The starting design was an 84-residue helical minibinder that lay with its fourth helix across the target, an integrase arm-type DNA-binding domain-containing protein from Halomonas. Every structure and binding effect described here was predicted by computation, not measured.

Target sequence: MSANNERRPLNQFNVRRLIDTEGWSEVWDTEVSGFHVRKTSKSASYRLSYRHPITHKRHTLTLGRADQIAFRDAKEAAAQTVSMLARQALSQQVEAVYNQCSATNQSS

Starting design: SEETRRELKRLFGEMLRELNPKQREIFLRKSKEFFEASSRGDERRVVKVYKEIIRSFPLELLDKIHAFGVRAFAIMVLDRRRQQ

Backbone model:
């Protein structure tokens, strides 16, 4: 597999074609940041990758299997989660306090 | 749905097991305060509650608490959509 994952606007039709295609792949949605489909030889899952707003570490959330949840529901859940994360990121003041409190806790 | 409630309960239990009794009490109380303030758009209160959470837990627990919240949120959104 190339180091660069494919990016395209995901929809139920191109995801279905991906699921029916043999092999391993990962296709990232251009509309919802971090939302992607990961296909293995046995299954496919909807996932959301994001950066933790406090620790800045990358996290990947598995939303569910493609054979158990509809594409539209997975995409909407991803979109709402991204919106919630963006609202948390608007609390930059809280993150600055977090760094200061971490240093204080270490000296206690 | 019953399956969703069971999954949330399991996930919630996993988070609680990483906390001592004092931390569990704080986690439960502050989570409720955070959600209530957030739902009514009370940004000043949200910031205050979040500061209290940061001061109450070590960094490793804060990472896990947030990750739990993100996962729980996504599960609830998916459940609502299935009921539509």
């Amino acid at each position: 597999m190339s180091a660069n994952n494919e990016r395209r606007p995901l929809n139920q039709f191109n995801v279905r074609r991906l699921i029916d295609t043999e092999g391993w792949s990962e296709v990232w949605d251009t509309e919802v940041s971090g939302f992607h489909v990961r296909k293995t030889s046995k299954s496919a899952s909807y996932r959301l990758s994001y950066r933790h707003p406090i620790t800045h570490k990358r996290h990947t959330l598995t939303l569910g299997r493609a054979d158990q949840i509809a594409f539209r529901d997975a995409k909407e859940a991803a979109a709402q989660t991204v919106s919630m994360l963006a609202r948390q990121a608007l609390s930059q003041q809280v993150e600055a306090v977090y760094n200061q409190c971490s240093a204080t806790n270490q000296s206690s | 749905s019953e399956e969703t409630r069971r999954e949330l309960k399991r996930l919630f239990g996993e988070m609680l097991r990483e906390l001592n009794p004092k931390q569990r009490e704080i986690f439960l109380r502050k989570s409720k305060e955070f959600f209530e303030a957030s739902s009514r758009g009370d940004e000043r209160r949200v910031v205050k509650v979040y500061k209290e959470i940061i001061r109450s837990f070590p960094l490793e627990l804060l990472d896990k608490i947030h990750a739990f919240g993100v996962r729980a949120f996504a599960i609830m959104v998916l459940d609502r959509r299935r009921q539509q």

At one end of helix 4, the binder's Asp63 hydrogen-bonded to target Thr55 and His59, and its His66 to target Gln88. In the middle, binder Val70, Phe73, Val77 and Leu78 covered a surface running from the target's strand residue Tyr50 onto the helix bearing Ala77, Thr81 and Met84. At the far end, binder Arg81 formed a salt bridge with target Asp73. Helix 3 rested its own Tyr50 against target Val94.

The first round applied F73H+R82Y, and predicted binding went down sharply. Binder Phe73 had lain against target Gln80, Thr81 and Met84, while Arg82 only grazed target Gln68 and Ile69. The variant could not be placed on the target with confidence. A smaller, more polar ring may have suited the methionine poorly, but the two edits were not separated.

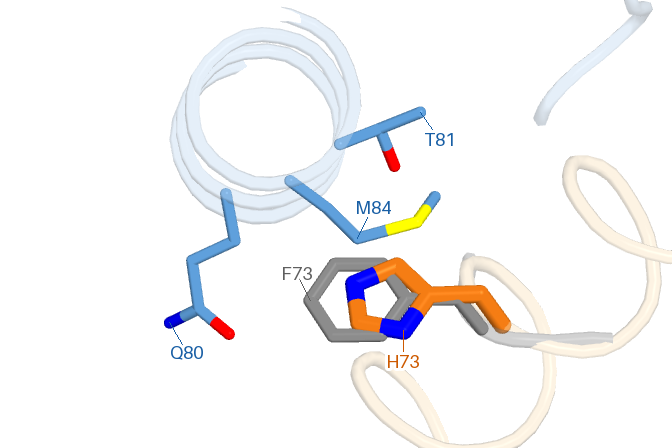
F73H beside target Gln80, Thr81 and Met84, with the old side chain in gray, the new one in orange and target residues in blue. In every panel, a dashed line is a polar contact in that particular model; the text follows the consensus of the predictions, so the two can differ.

Introduced in round 2, A67R+F73K gave a lower predicted affinity. Binder Ala67 had sat just within reach of target Tyr50 and His59, and both it and the Phe73 ring gave way to long, positively charged side chains. No reliable pose emerged, so the cost of burying those charges was only a possible explanation.

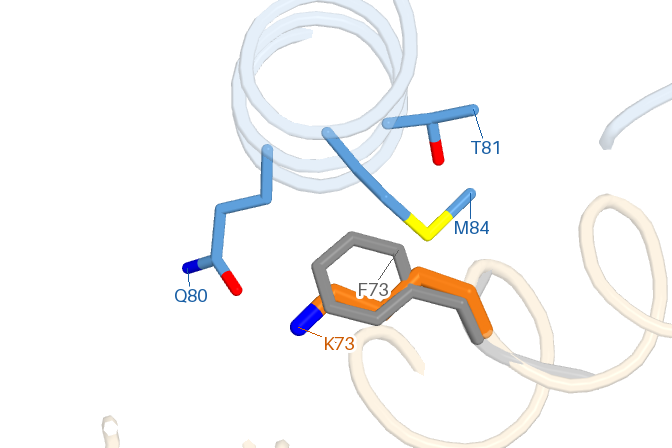
F73K with target Gln80, Thr81 and Met84.

With A67N alone in round 3, the modelled interaction was severely undermined. The binder again had no dependable placement. Alanine's light touch on target Tyr50 and His59 may have reflected a narrow gap, with little room for a larger, polar amide.

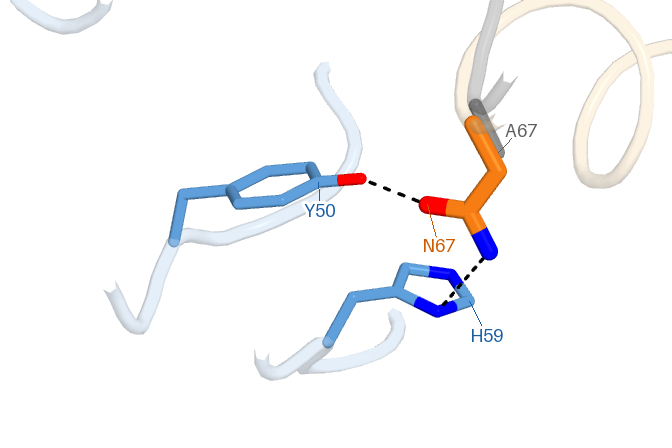
A67N next to target Tyr50 and His59.

In round 4, A74K was estimated to diminish binding greatly. The binder's Ala74 had brushed target Leu61, Leu63, Ala77 and Thr81, a mostly nonpolar patch where strand meets helix. Lysine was probably too long and too highly charged for it, although the variant's pose was too uncertain to show this.

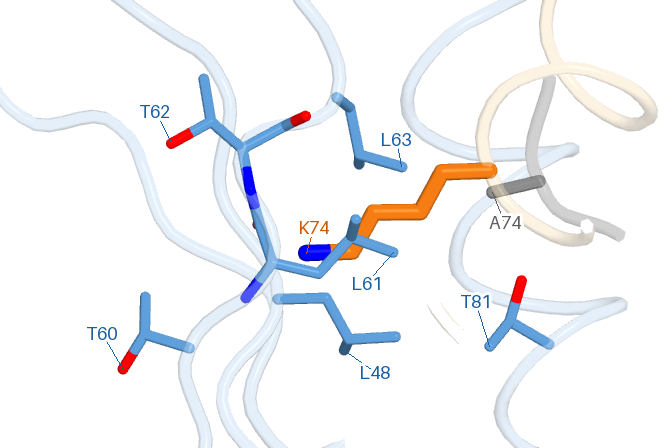
A74K, laid onto the earlier design's pose, among target Leu48, Thr60, Leu61, Thr62, Leu63 and Thr81.

In the Y50F+F73Y variant of round 5, the predicted bond with the target was stronger than in the baseline. The pose shifted, and binder residue 50, now without its hydroxyl, left target Val94 for Met84 and Gln88. The new Tyr73 stayed against target Thr81 and Met84, so both rings met the same methionine, whose flexible, sulfur-bearing side chain suits aromatic partners. Binder Glu43 gained hydrogen bonds to target Ser83 and the Met84 backbone, while binder Arg71 came away from target Leu61. Neither edit could be credited alone, and both entered the baseline.

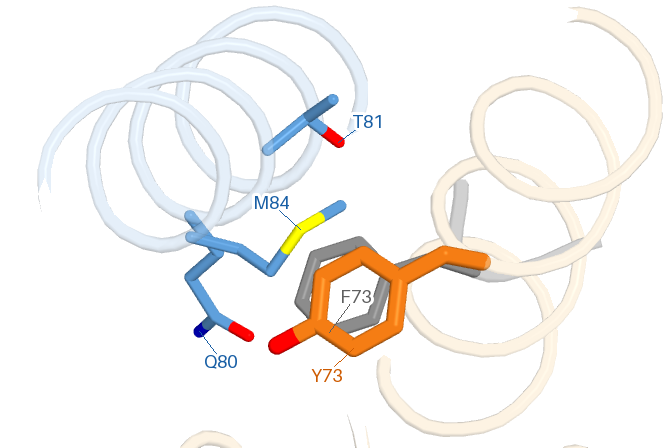
F73Y with target Gln80, Thr81 and Met84.

Judged against that baseline, V47I+R82A conferred improved predicted binding in round 6. Binder Ile47 lay against target Arg87 and Gln88 as valine had, perhaps covering their aliphatic stems more fully. Trimming binder Arg82 gave up its contact with target Ile69. Elsewhere, binder Leu78 reached target Leu63, and binder Arg44 no longer sat near the like charge of target Arg87, though the recently gained Glu43 hydrogen bonds disappeared. Both edits were carried forward.

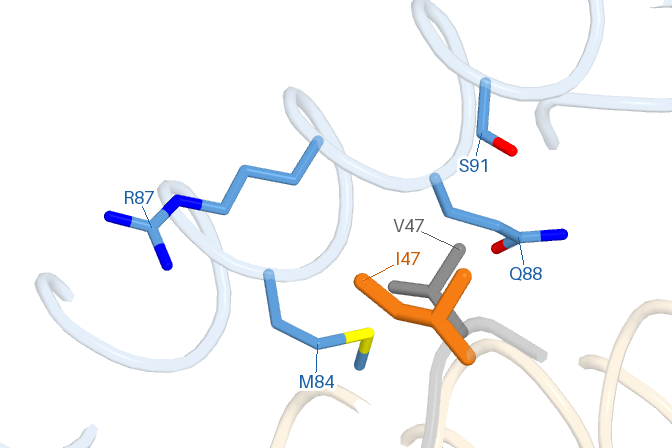
V47I beside target Met84, Arg87, Gln88 and Ser91.

When A74V+R80S was applied in round 7, computed binding fell steeply. Binder Ala74 had by now settled on target Thr81, and valine reached target Leu61 and Leu63 as well. Serine gave up only a faint contact between binder Arg80 and target Gln80. The pose moved, however, and helix 3 lost the contacts of its Phe50 with target Met84, its Lys51 with target Glu95 and its Ile54 with the target's own Ile54. The branched valine may have acted as a wedge, though it was not tested alone.

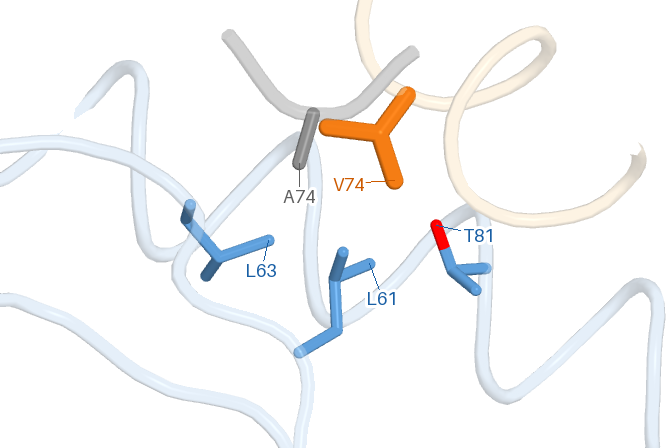
A74V with target Leu61, Leu63 and Thr81.

Round 8 introduced A67N+A72N, and the expected affinity was badly compromised. Binder Asn67 kept alanine's contact with target His59 and added a hydrogen bond to target Tyr50, while binder His66 gained one to target His52. Binder position 72 had no lasting contact before or after. These contacts did not explain the loss, but asparagine favors helices much less than alanine does.

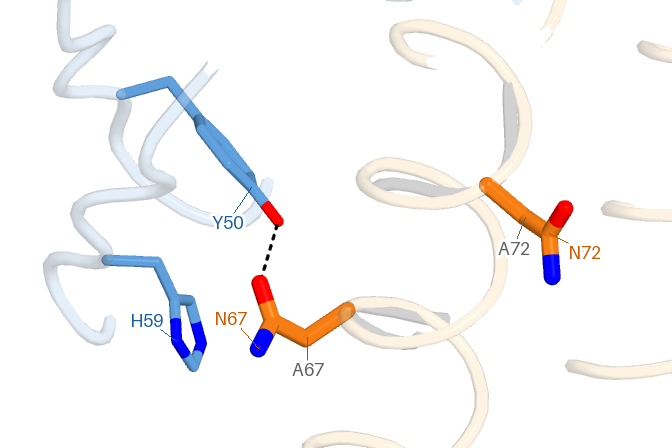
A67N+A72N, shown with target Tyr50 and His59.

Round 9 returned to A67N by itself, and the predicted interaction was heavily weakened. The asparagine again touched target His59 and hydrogen-bonded to target Tyr50. This edit was therefore enough for a large loss without A72N. Its hydrogen bond presumably did not repay the cost of taking an amide out of water and fitting it into a tightly apposed helix.

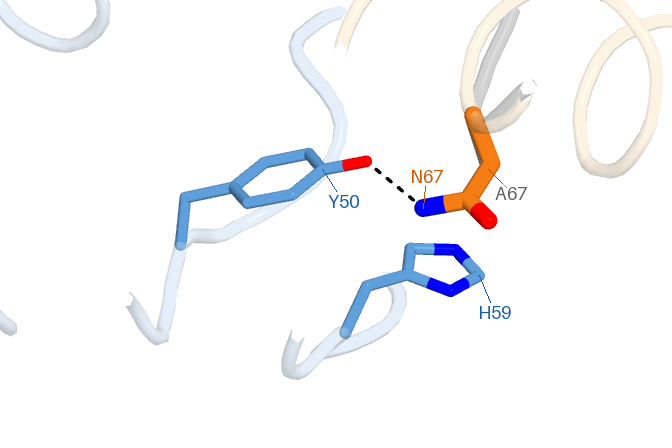
A67N and target residues Tyr50 and His59.

For F34L+A67N in round 10, the estimate was much diminished binding. Binder Phe34, in helix 2, had made no persistent contact with the target, whereas Ala67 had rested on target His59. The variant found no trustworthy pose. Since A67N alone had already been so costly, the result said little about F34L.

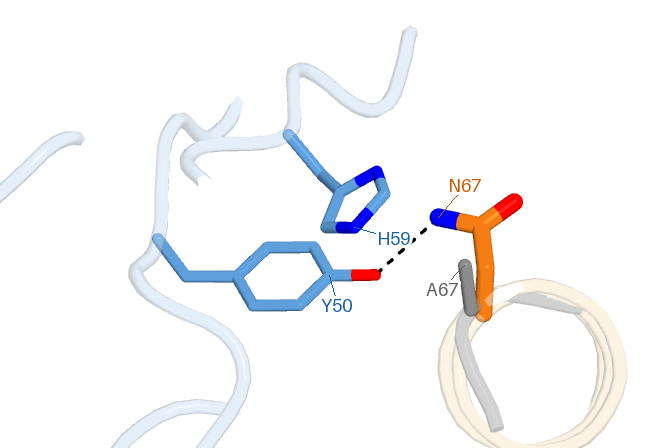
The A67N edit near target Tyr50 and His59.

In the K51E+A74H variant of round 11, the modelled association was far weaker than in the baseline. Binder Lys51 had formed a hydrogen bond with target Ser91 and a salt bridge with target Glu95, which a glutamate would be expected to repel. Histidine meanwhile put a ring where the binder's Ala74 had fitted against target Thr81. Either edit could have been responsible, and no reliable pose was available to tell them apart.

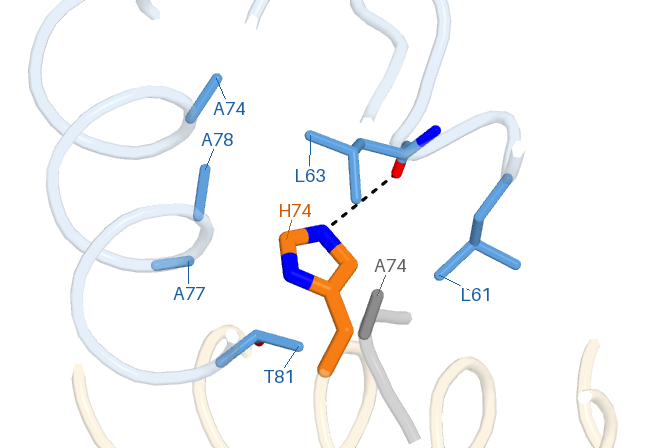
A74H among the target's Leu61, Leu63, Ala74, Ala77, Ala78 and Thr81.

Compared with the baseline, I54V+A67R conferred greatly reduced predicted binding in round 12. Binder Val54 still touched target Ile54, and binder Arg67 kept the contact with target His59 while adding a hydrogen bond to it. A backbone hydrogen bond from binder Leu62 to target His52 was lost. Arginine's bulk may have disturbed that end of helix 4, in keeping with the other edits at 67, although I54V could have contributed.

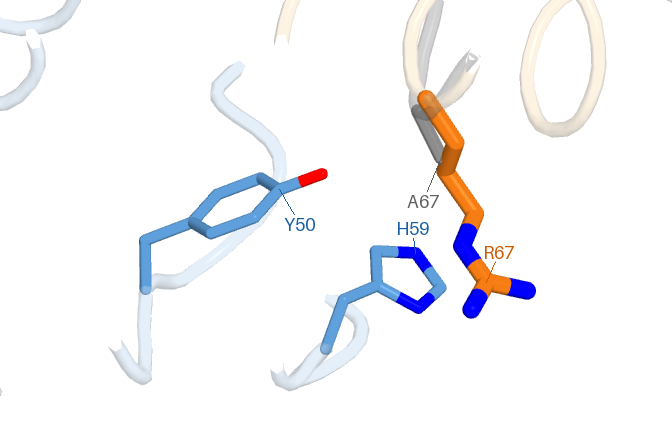
A67R beside target Tyr50 and His59.

When M76I was applied in round 13, predicted binding went up. Neither side chain at binder position 76 held a steady contact with the target, so the effect was probably indirect, perhaps through the seating of helix 4. Binder Tyr73 now lay against target Gln80 and hydrogen-bonded to it, and binder Ala74 reached target Leu61, while binder Arg81 lost its salt bridge with target Asp73. The edit joined the baseline.

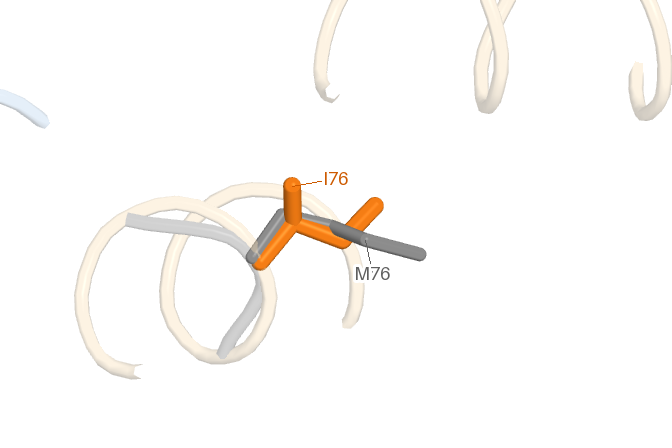
M76I, with no target residue close enough to be drawn.

Introduced in round 14, the reversion I47V gave a reduced computed affinity. Valine still met target Arg87 and Gln88, but binder Tyr73 lost its packing and hydrogen bond with target Gln80. New contacts from binder Glu43 to target Met84 and from binder Leu62 to target Ile54 apparently did not compensate. This single edit suggested that isoleucine's extra carbon mattered in its own right, and Ile47 stayed.

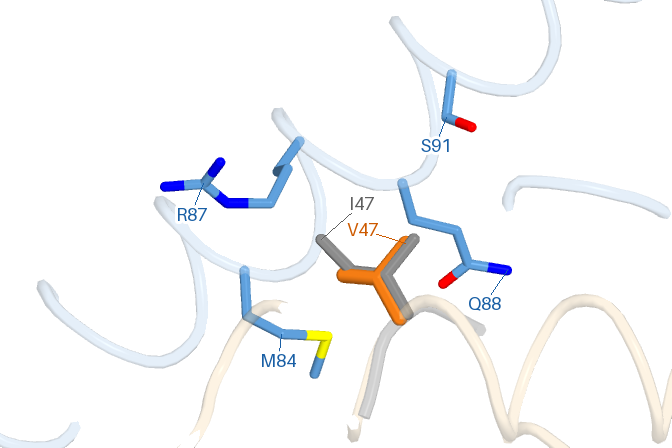
I47V with target Met84, Arg87, Gln88 and Ser91.

With V70H+R71F in round 15, the predicted interaction was deeply undermined. Binder Val70 had nestled against target Tyr50 and Leu85, and binder Arg71 had lain along target Leu61. The variant could not be confidently positioned. Two rigid rings, one of them polar, may have been more than this close-fitting stretch could hold.

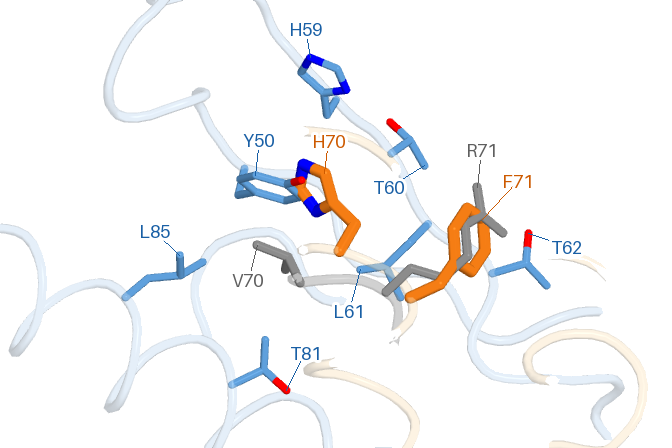
V70H+R71F, laid onto the earlier design's pose, with target residues including Tyr50, His59, Leu61 and Leu85.

In round 16, L78W was estimated to cut binding substantially. Binder Leu78 had fitted among target Leu63, Ile69, Asp73 and Ala77, whereas tryptophan kept only Ile69 and Asp73, as though too large to enter the same recess. Binder Tyr73 lost its hold on target Gln80, and binder Asp63 its backbone hydrogen bond to target His52. The salt bridge from binder Arg81 to target Asp73 returned, but with the like charge of target Arg72 close by.

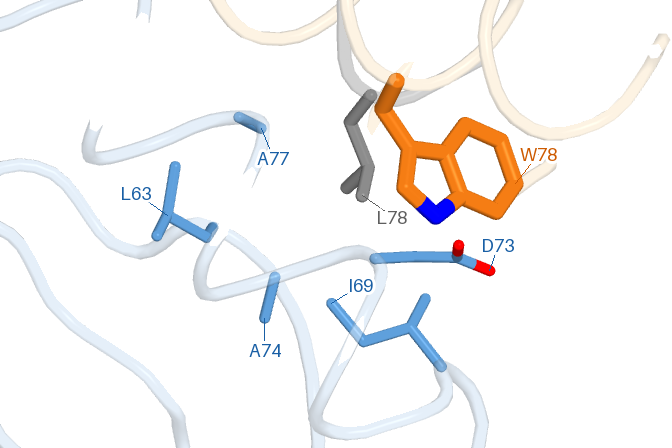
L78W among the target's Leu63, Ile69, Asp73, Ala74 and Ala77.

In the F34L variant of round 17, the modelled bond with the target was stronger than in the baseline. Leucine, like phenylalanine, made no regular contact with the target, but binder Ile47 now also reached target Met84. Repacking within the binder may have adjusted helix 3. The edit was kept, and its benefit had probably been masked by A67N in round 10.

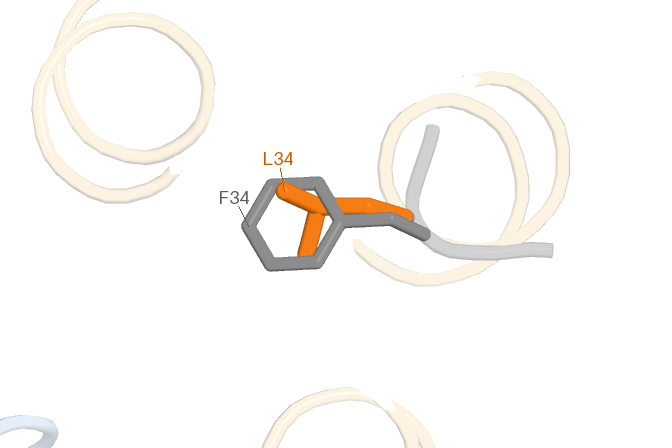
F34L, with no target residue near enough to be shown.

The best design overall carried F34L+V47I+Y50F+F73Y+M76I+R82A. It was predicted to bind far better than the start, with a confidently modelled interface.

Final design: SEETRRELKRLFGEMLRELNPKQREIFLRKSKELFEASSRGDERRVIKVFKEIIRSFPLELLDKIHAFGVRAYAIIVLDRRAQQ

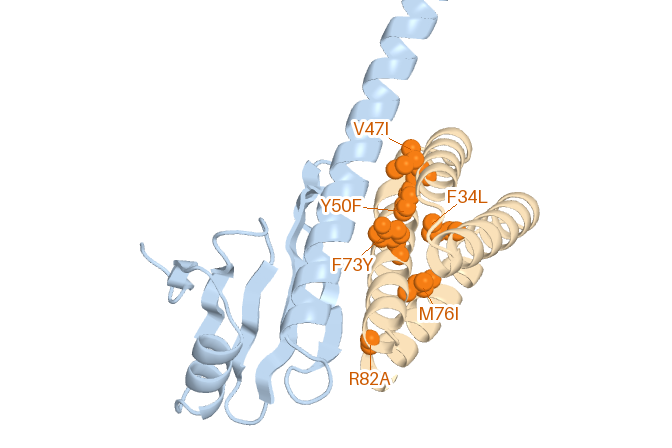
The whole final complex, with the target in pale blue, the binder in pale orange and side chains that differ from the start as orange spheres.

The predictions favored a binder whose helix 4 lay close against the target, with alanine at 67 facing target His59 and alanine at 74 facing target Leu61 and Thr81. Around these sat medium-sized aliphatic residues: Val70 on target Tyr50 and Leu85, Val77 on target Ala77, and Leu78 beside target Leu63 and Ile69. They also favored a nonpolar cluster around target Met84, built from the binder's Ile47 and its aromatic Phe50 and Tyr73, the last also hydrogen-bonding to target Gln80. Away from the interface, binder Leu34 and Ile76 each improved predicted binding.

Polar contacts framed this core, although most were never tested by an edit. Binder Asp63 hydrogen-bonded to target His52, Thr55 and His59, and binder His66 to target Gln88. The binder's Lys51 and Arg55 paired with target Glu95, and its Arg81 with target Glu76. The predictions disfavored every larger residue tried at binder positions 67 and 74, even those that added contacts, as well as tryptophan at 78. On the weaker evidence of paired edits, they also argued against histidine or lysine at 73, rings at 70 and 71, and a negative charge at 51.